Client: A loop phenylalanine, with lysines and an arginine nearby, marks this site on Lmo1007, a protein from Listeriaceae. The target sequence is: MTKPGKYEALFFPTKDGLLKIHAYGFNPCGSWGEVFATIGDQTICVKGFNRHKTIVRATKMIISATANRKNEF

The starting nanobody, numbered sequentially along its chain, is: QVQLVESGGGLVQAGGSLRLSCAASGSISILDDMGWYRQAPGKQRDFLAVIDDGGSTTYADSVKGRFTISRDNAKNTAYLQMNSLKVEDTAVYYCAADDPANPTEIYWGQGTQVTVSS

A model of the two together, with the target as the first chain:
Amino acid sequence: MTKPGKYEALFFPTKDGLLKIHAYGFNPCGSWGEVFATIGDQTICVKGFNRHKTIVRATKMIISATANRKNEF
Amino acid sequence: QVQLVESGGGLVQAGGSLRLSCAASGSISILDDMGWYRQAPGKQRDFLAVIDDGGSTTYADSVKGRFTISRDNAKNTAYLQMNSLKVEDTAVYYCAADDPANPTEIYWGQGTQVTVSS
């Protein structure tokens, strides 16, 4: 892939560090896309058809993954 | 594991109609978004329509007024009614869906060929 679709980066401070959101695709509206969510050294990729729903899902998942990792120690 | 199977493709004359079906299996819950895409030879896969689990729809401008997406949640099946077909609608049509239980992936069907003759 030499030219990505629509790109957006969002950054939100959280109690666990800076949440970085990178969204690709979703253009035109209804097209599928990918969201990468990162806190610290953990990154997840979530795919979907709706950009907002997919960002929300990715955010919930990375926050949950970060919380579970802390609970393991 | 969700599997999607498209059916209803075939050969049709320009101006005609076809109804595609996409049956989902292997999901223990209702799928979230279900959608239709198509790919003509040498082209990228194009979005056509998507419907959420509550019935809200979005269409590509190129098919508005001619194509209608619907779903039957009891059957876990999506449909694409295609009217006023044109030769340029010739493509492989793919169903896609996301599953809240497996959000890291989009599920794709194998595709069904639609050929519109003049």

How do they meet?

Consultant: Binder Asp33, Tyr37, Val50, Ala96, Asp98 and Ile106 surround target Phe49, while acidic binder side chains pair with target Lys47, Lys53 and Arg57. All structures and binding effects here are computed, not measured in a laboratory.

Client: What do the binder substitutions Thr58→Gln, Asp98→Trp, Pro103→Asp and Thr104→Trp do to affinity?

Consultant: They lower predicted affinity sharply. The mutant has no reliable pose. Tryptophan cannot keep Asp98's salt bridge to target Arg57, and aspartate may replace Pro103 poorly against target Met61, but neither effect is isolated.

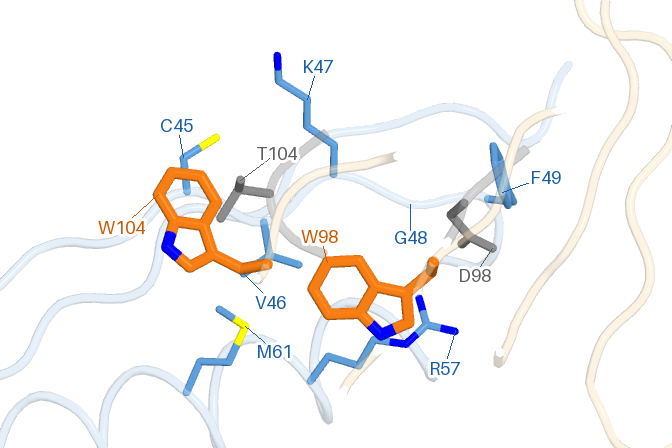
Thr104→Trp and Asp98→Trp, old side chains gray and new orange, with target Lys47, Phe49 and Arg57 in blue. Throughout, dashed lines are the polar contacts of just the one model drawn; some don't hold up in repeat predictions, and the text doesn't count them.

Client: How would you classify the effect of Asp32→Thr, Asp33→Thr, Pro103→Arg and Glu105→Gln on binding?

Consultant: Greatly decreased, by prediction. No convincing complex forms. The mutant removes acidic partners of target Lys47, Lys53 and Arg57 from CDR1 and CDR3 and adds a positive charge, probably a poor match for this basic surface.

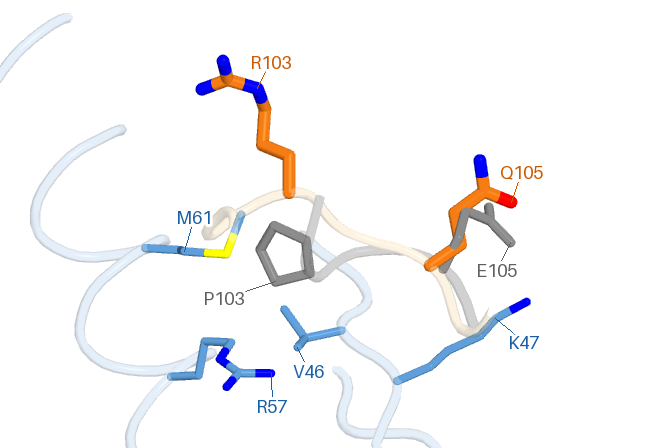
Pro103→Arg and Glu105→Gln overlaid on the earlier pose, with target Lys47 and Arg57.

Client: Is Asp33→Lys with Val50→Glu an upgrade?

Consultant: No, a large predicted downgrade. Both original residues, in CDR1 and CDR2, touch target Phe49. The new placement is uncertain, but lysine may repel target Lys53, and burying glutamate against a ring is usually costly.

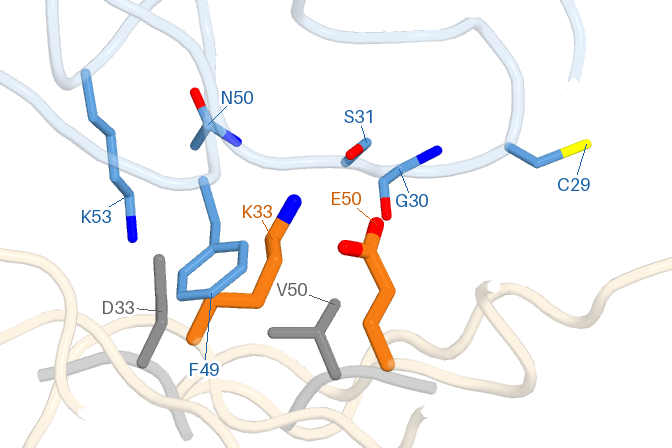
Asp33→Lys and Val50→Glu, with target Gly30, Phe49 and Lys53.

Client: What do Asp33→Ala and Val50→Gly do to affinity?

Consultant: They lower it in the model. There is no dependable pose; trimming both side chains presumably uncovers target Phe49, besides removing the salt bridge to target Lys53.

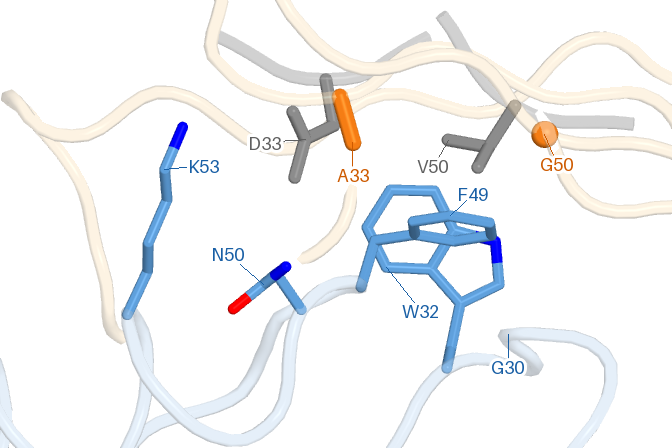
Asp33→Ala and Val50→Gly, with target Phe49 and Lys53.

Client: With Val50→Ile and Pro103→Tyr, is binding increased, decreased or unchanged?

Consultant: Increased, by prediction, so this becomes the incumbent, the design to build on. Ile50 still touches target Phe49. Tyr103, in CDR3, keeps the backbone hydrogen bond to target Lys47 and rests against target Arg57 and Met61. Larger side chains may fill the space better, but the partners are unchanged and neither substitution earns sole credit.

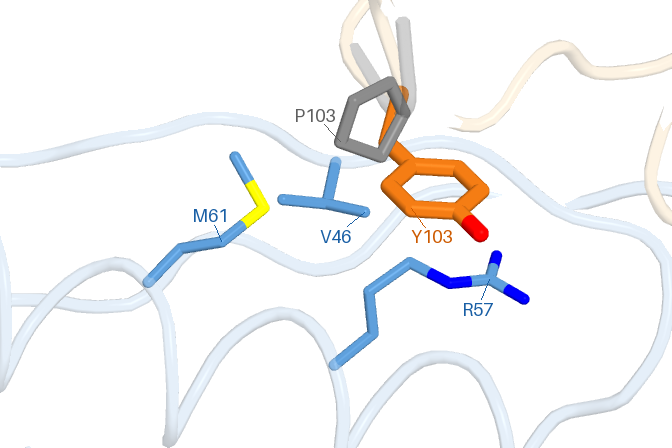
Pro103→Tyr, with target Val46, Arg57 and Met61.

Client: Is Asp33→His with Ala97→Val an upgrade on that?

Consultant: No, a predicted downgrade. His33 stays against target Phe49 but lacks the salt bridge to target Lys53, and Val97 only grazes the ring, as alanine does. Binder Tyr103 gains a hydrogen bond to target Arg57 but leaves target Met61, while binder Ala96 and Trp108 lose their packing. The losses apparently outweigh the gain.

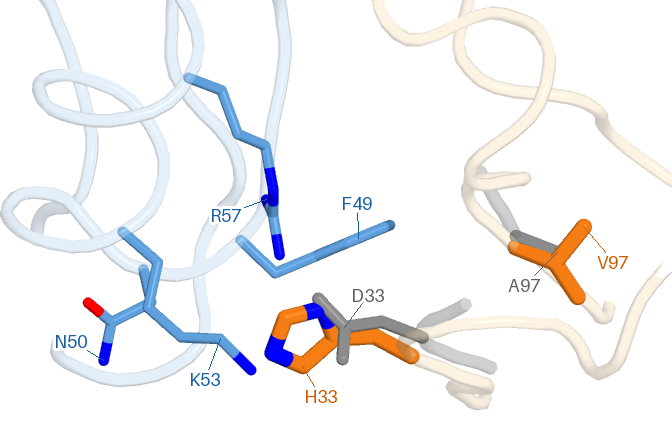
Asp33→His and Ala97→Val, with target Phe49, Lys53 and Arg57.

Client: What do Asp33→His, Ile50→Val, Ala97→Val and Asn102→Asp do to affinity?

Consultant: They raise predicted affinity greatly, and all four pass into the new incumbent. Val50 touches target Gly30 as well as Phe49. Framework Tyr37 trades its hydrogen bond to target Gly30 for bonds to target Ser31 and the Trp32 backbone, although binder Asp32, position 33 and Asp98 each give up a salt bridge. Only Val50 and Asp102 distinguish this from the previous mutant. Valine may let the target loop settle closer in this background; Asp102 has no steady contact, but its charge could suit the basic site.

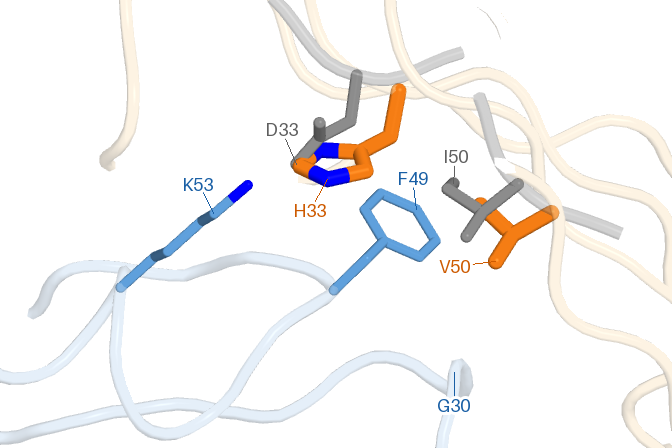
Asp33→His and Ile50→Val, with target Gly30, Phe49 and Lys53.

Client: Classify the effect of His33→Gly, Ala96→Leu, Tyr103→Glu and Thr104→Asn.

Consultant: Predicted binding is greatly decreased. The mutant finds no settled position, perhaps because it loses the rings that lie against target Phe49 and Arg57.

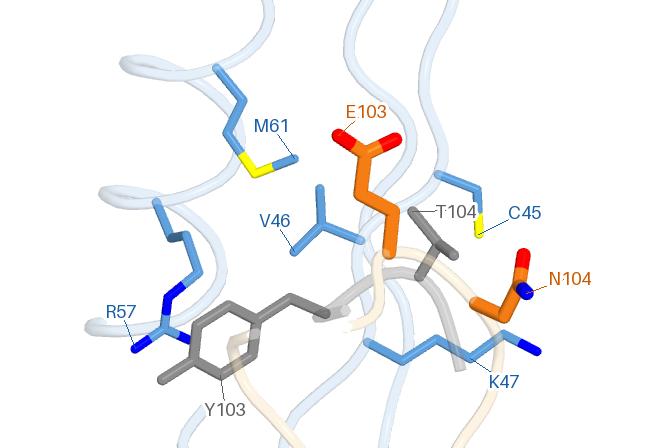
Tyr103→Glu and Thr104→Asn overlaid on the earlier pose, with target Lys47 and Arg57.

Client: Do Asp52→Glu, Thr58→Asp, Tyr103→Ser and Glu105→Gln make an upgrade?

Consultant: No, a steep predicted downgrade, without a credible pose. Serine is probably too short to cover target Arg57 as tyrosine does, and Asp58 puts a charge where threonine meets target Gly30.

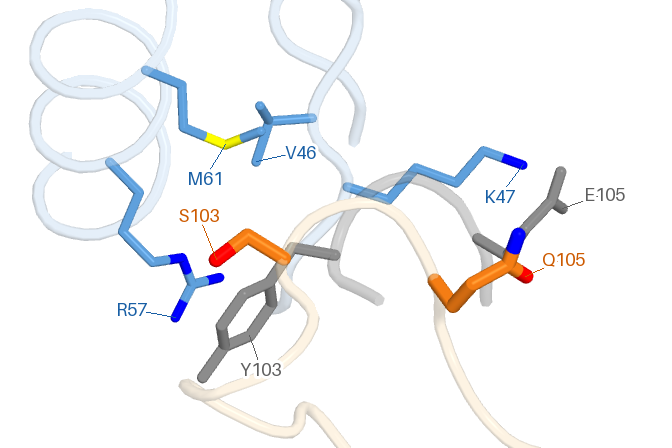
Tyr103→Ser and Glu105→Gln, with target Lys47 and Arg57.

Client: What happens to affinity with Gly54→Asp, Thr58→Lys, Val97→Ala and Tyr103→Pro?

Consultant: It is expected to fall sharply. Position 58 shifts from target Gly30 to Cys29, and binder Tyr37 loses its packing against target Ser31. Pro103 keeps the backbone bond to target Lys47 but cannot hydrogen-bond to target Arg57. Positions 54 and 97 remain peripheral, and new contacts from binder Asp32 and Asp98 evidently do not compensate.

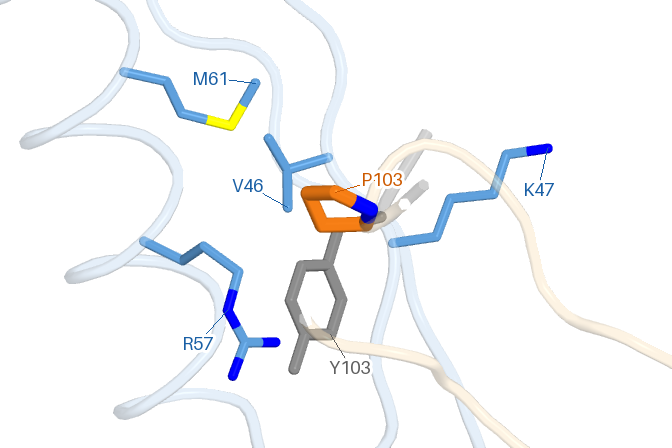
Tyr103→Pro, with target Val46, Lys47, Arg57 and Met61.

Client: How do you classify Asp32→Leu, Ala96→Met, Asp98→Arg and Tyr103→Leu?

Consultant: Modelled binding is greatly decreased. No pose is trustworthy. The leucines cannot supply the salt bridge and hydrogen bond to target Arg57, and binder Arg98 may repel it.

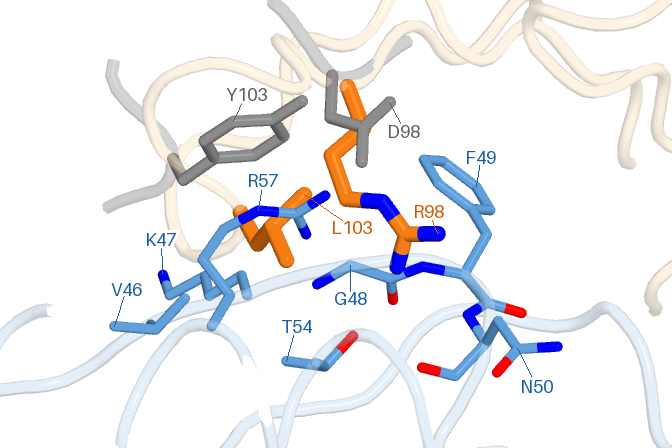
Tyr103→Leu and Asp98→Arg overlaid on the earlier pose, with target Phe49 and Arg57.

Client: Is Ala96→Leu with Tyr103→Asp an upgrade?

Consultant: No, a large computed downgrade, with no clear docking. Leucine may crowd target Phe49, which alanine just brushes. Aspartate offers target Arg57 an opposite charge but lacks tyrosine's broad face.

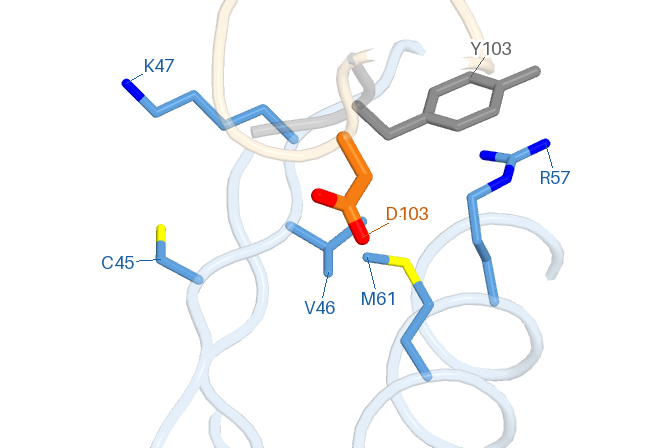
Tyr103→Asp overlaid on the earlier pose, with target Lys47 and Arg57.

Client: What do Asp52→Asn, Tyr103→Lys, Thr104→Asn and Ile106→Tyr do to affinity?

Consultant: They lower predicted affinity steeply, leaving the pose unresolved. Ile106 fits among target Trp32, Lys47 and Phe49, where tyrosine may be too bulky, and Lys103 would bring like charge toward target Arg57.

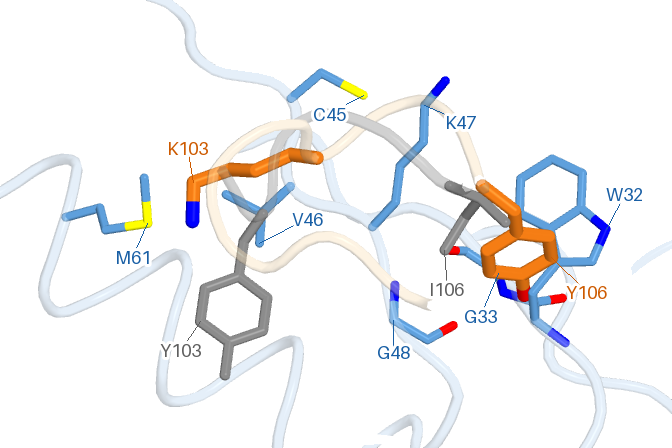
Ile106→Tyr and Tyr103→Lys overlaid on the earlier pose, with target Trp32 and Lys47.

Client: Classify the effect of Asp32→Ile, Asp98→Asn, Thr104→Gly and Ile106→Val.

Consultant: Predicted binding is greatly decreased. The binder shifts: Asn98 and Val106 leave target Phe49 for target Phe12 and Leu10, and the Gly104 backbone bonds to target Arg51. Ile32 loses the salt bridge to target Arg57. The new contacts probably reflect a lost grip on the original site.

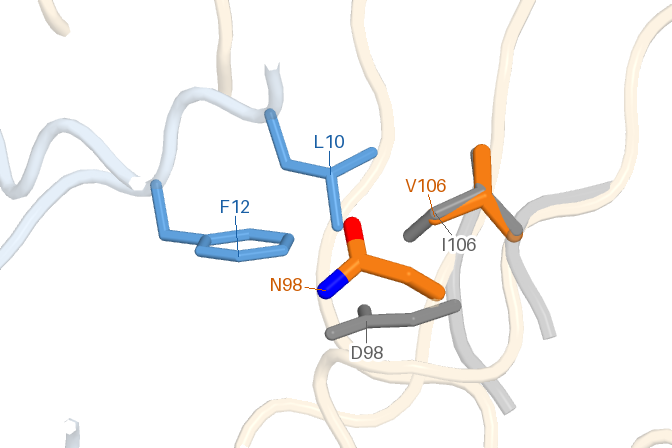
Ile106→Val and Asp98→Asn, the old binder overlaid on the new pose, with target Leu10 and Phe12.

Client: Is Tyr103→Lys with Glu105→Asp an upgrade?

Consultant: No, a severe predicted downgrade, with no reliable placement. Glu105 only skims target Lys47 in the incumbent, so swapping tyrosine for a positive charge beside target Arg57 seems the likelier cause.

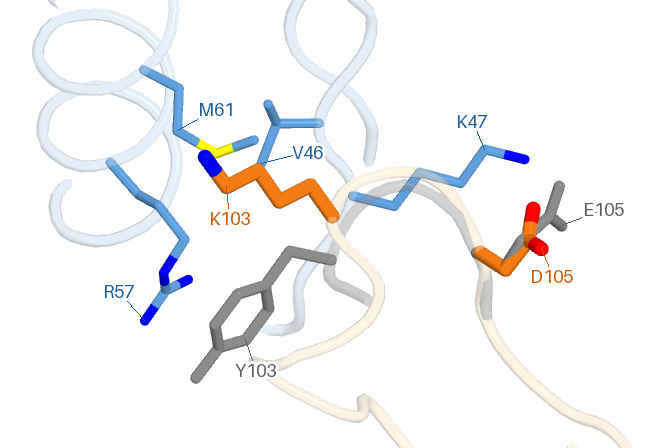
Tyr103→Lys and Glu105→Asp overlaid on the earlier pose, with target Lys47 and Arg57.

Client: What do Thr58→Lys and Tyr103→Pro alone do to affinity?

Consultant: They lower it greatly in the model, so the earlier drop with this pair needs no change at 54 or 97. Lys58 scarcely reaches target Cys29 and Gly30, binder Tyr37 again loses packing against target Ser31, and Pro103 lets go of target Arg57.

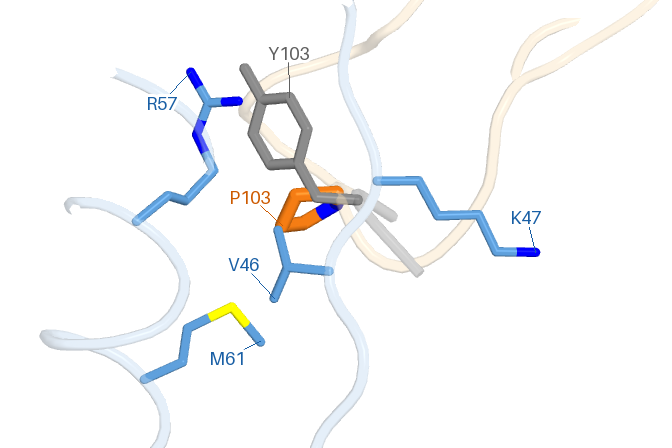
Tyr103→Pro, with target Val46, Lys47, Arg57 and Met61.

Client: With Val50→Ala, Asp52→Trp, Asp98→Phe and Tyr103→Phe, is binding increased, decreased or unchanged?

Consultant: Greatly decreased, by prediction, with no dependable pose. Alanine offers target Gly30 and Phe49 less surface than valine, the added rings may crowd the site, and Phe103 lacks tyrosine's hydroxyl for bonding to target Arg57. Any of these could contribute.

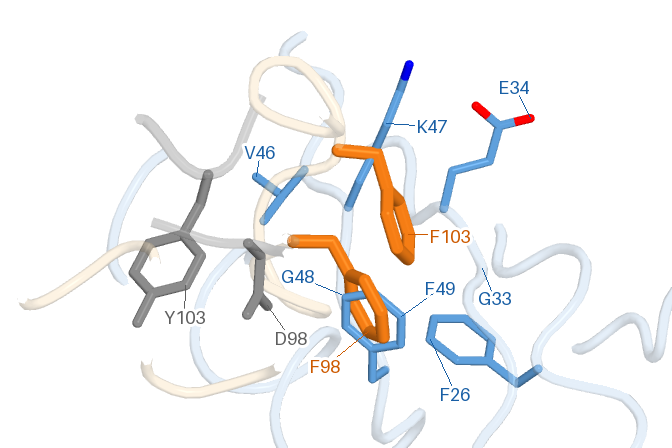
Tyr103→Phe and Asp98→Phe overlaid on the earlier pose, with target Lys47 and Phe49.

Client: Do Ile28→Asp, Val97→Ala, Asp102→Asn and Tyr103→Pro make an upgrade?

Consultant: No, more of a predicted sidegrade, and the incumbent stays. Positions 28, 97 and 102 make little or no contact. Pro103 keeps the backbone bond and touches target Arg57 and Met61, while binder Asp32 regains its salt bridge to target Lys53. Proline can therefore serve here, which casts suspicion on Lys58 in the earlier proline mutants, though the backgrounds differ. This mutant departs from the start only at Asp28 and His33, so the predicted gain does not strictly require Val97, Asp102 or Tyr103.

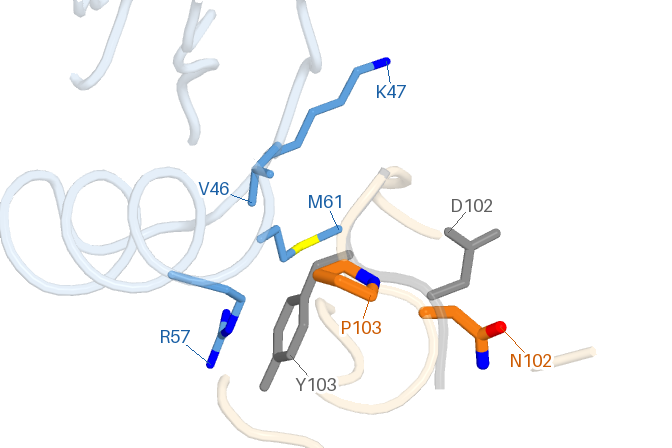
Tyr103→Pro and Asp102→Asn, with target Lys47, Arg57 and Met61.

Client: Which design comes out best?

Consultant: The incumbent carrying Asp33→His, Ala97→Val, Asn102→Asp and Pro103→Tyr. It has a confidently modelled interface and is predicted to bind far better than the start. Its sequence reads: QVQLVESGGGLVQAGGSLRLSCAASGSISILDHMGWYRQAPGKQRDFLAVIDDGGSTTYADSVKGRFTISRDNAKNTAYLQMNSLKVEDTAVYYCAVDDPADYTEIYWGQGTQVTVSS

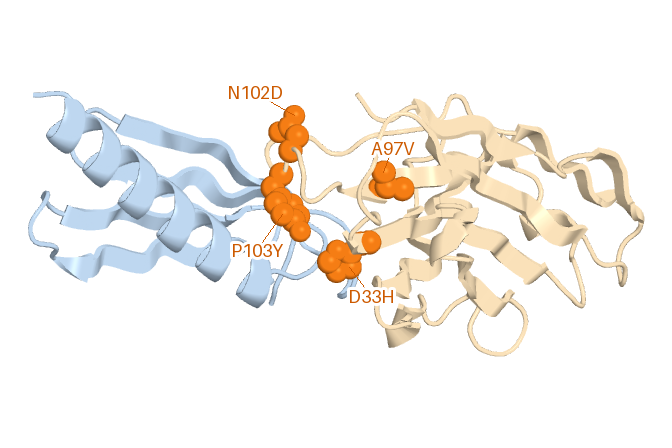
The final complex, target pale blue and binder pale orange, with side chains that differ from the start as orange spheres.

Client: What does this target want from a binder?

Consultant: The predictions favor enclosing target Phe49 with binder His33, Tyr37, Val50, Asp98 and Ile106, with Ile106 and Trp108 also covering target Trp32. They favor the binder's aromatic Tyr37 and Phe47 and a small, neutral Thr58 along the target's Gly30 loop. In the models, target Arg57 is best met by an acid at binder position 32 and by tyrosine, or sometimes proline, at 103, whose backbone pairs with target Lys47. Although no substitution appears alone, the predictions disfavor charges at 50, 58 or 103, extra bulk at 96 or 98, and stripping side chains from around target Phe49.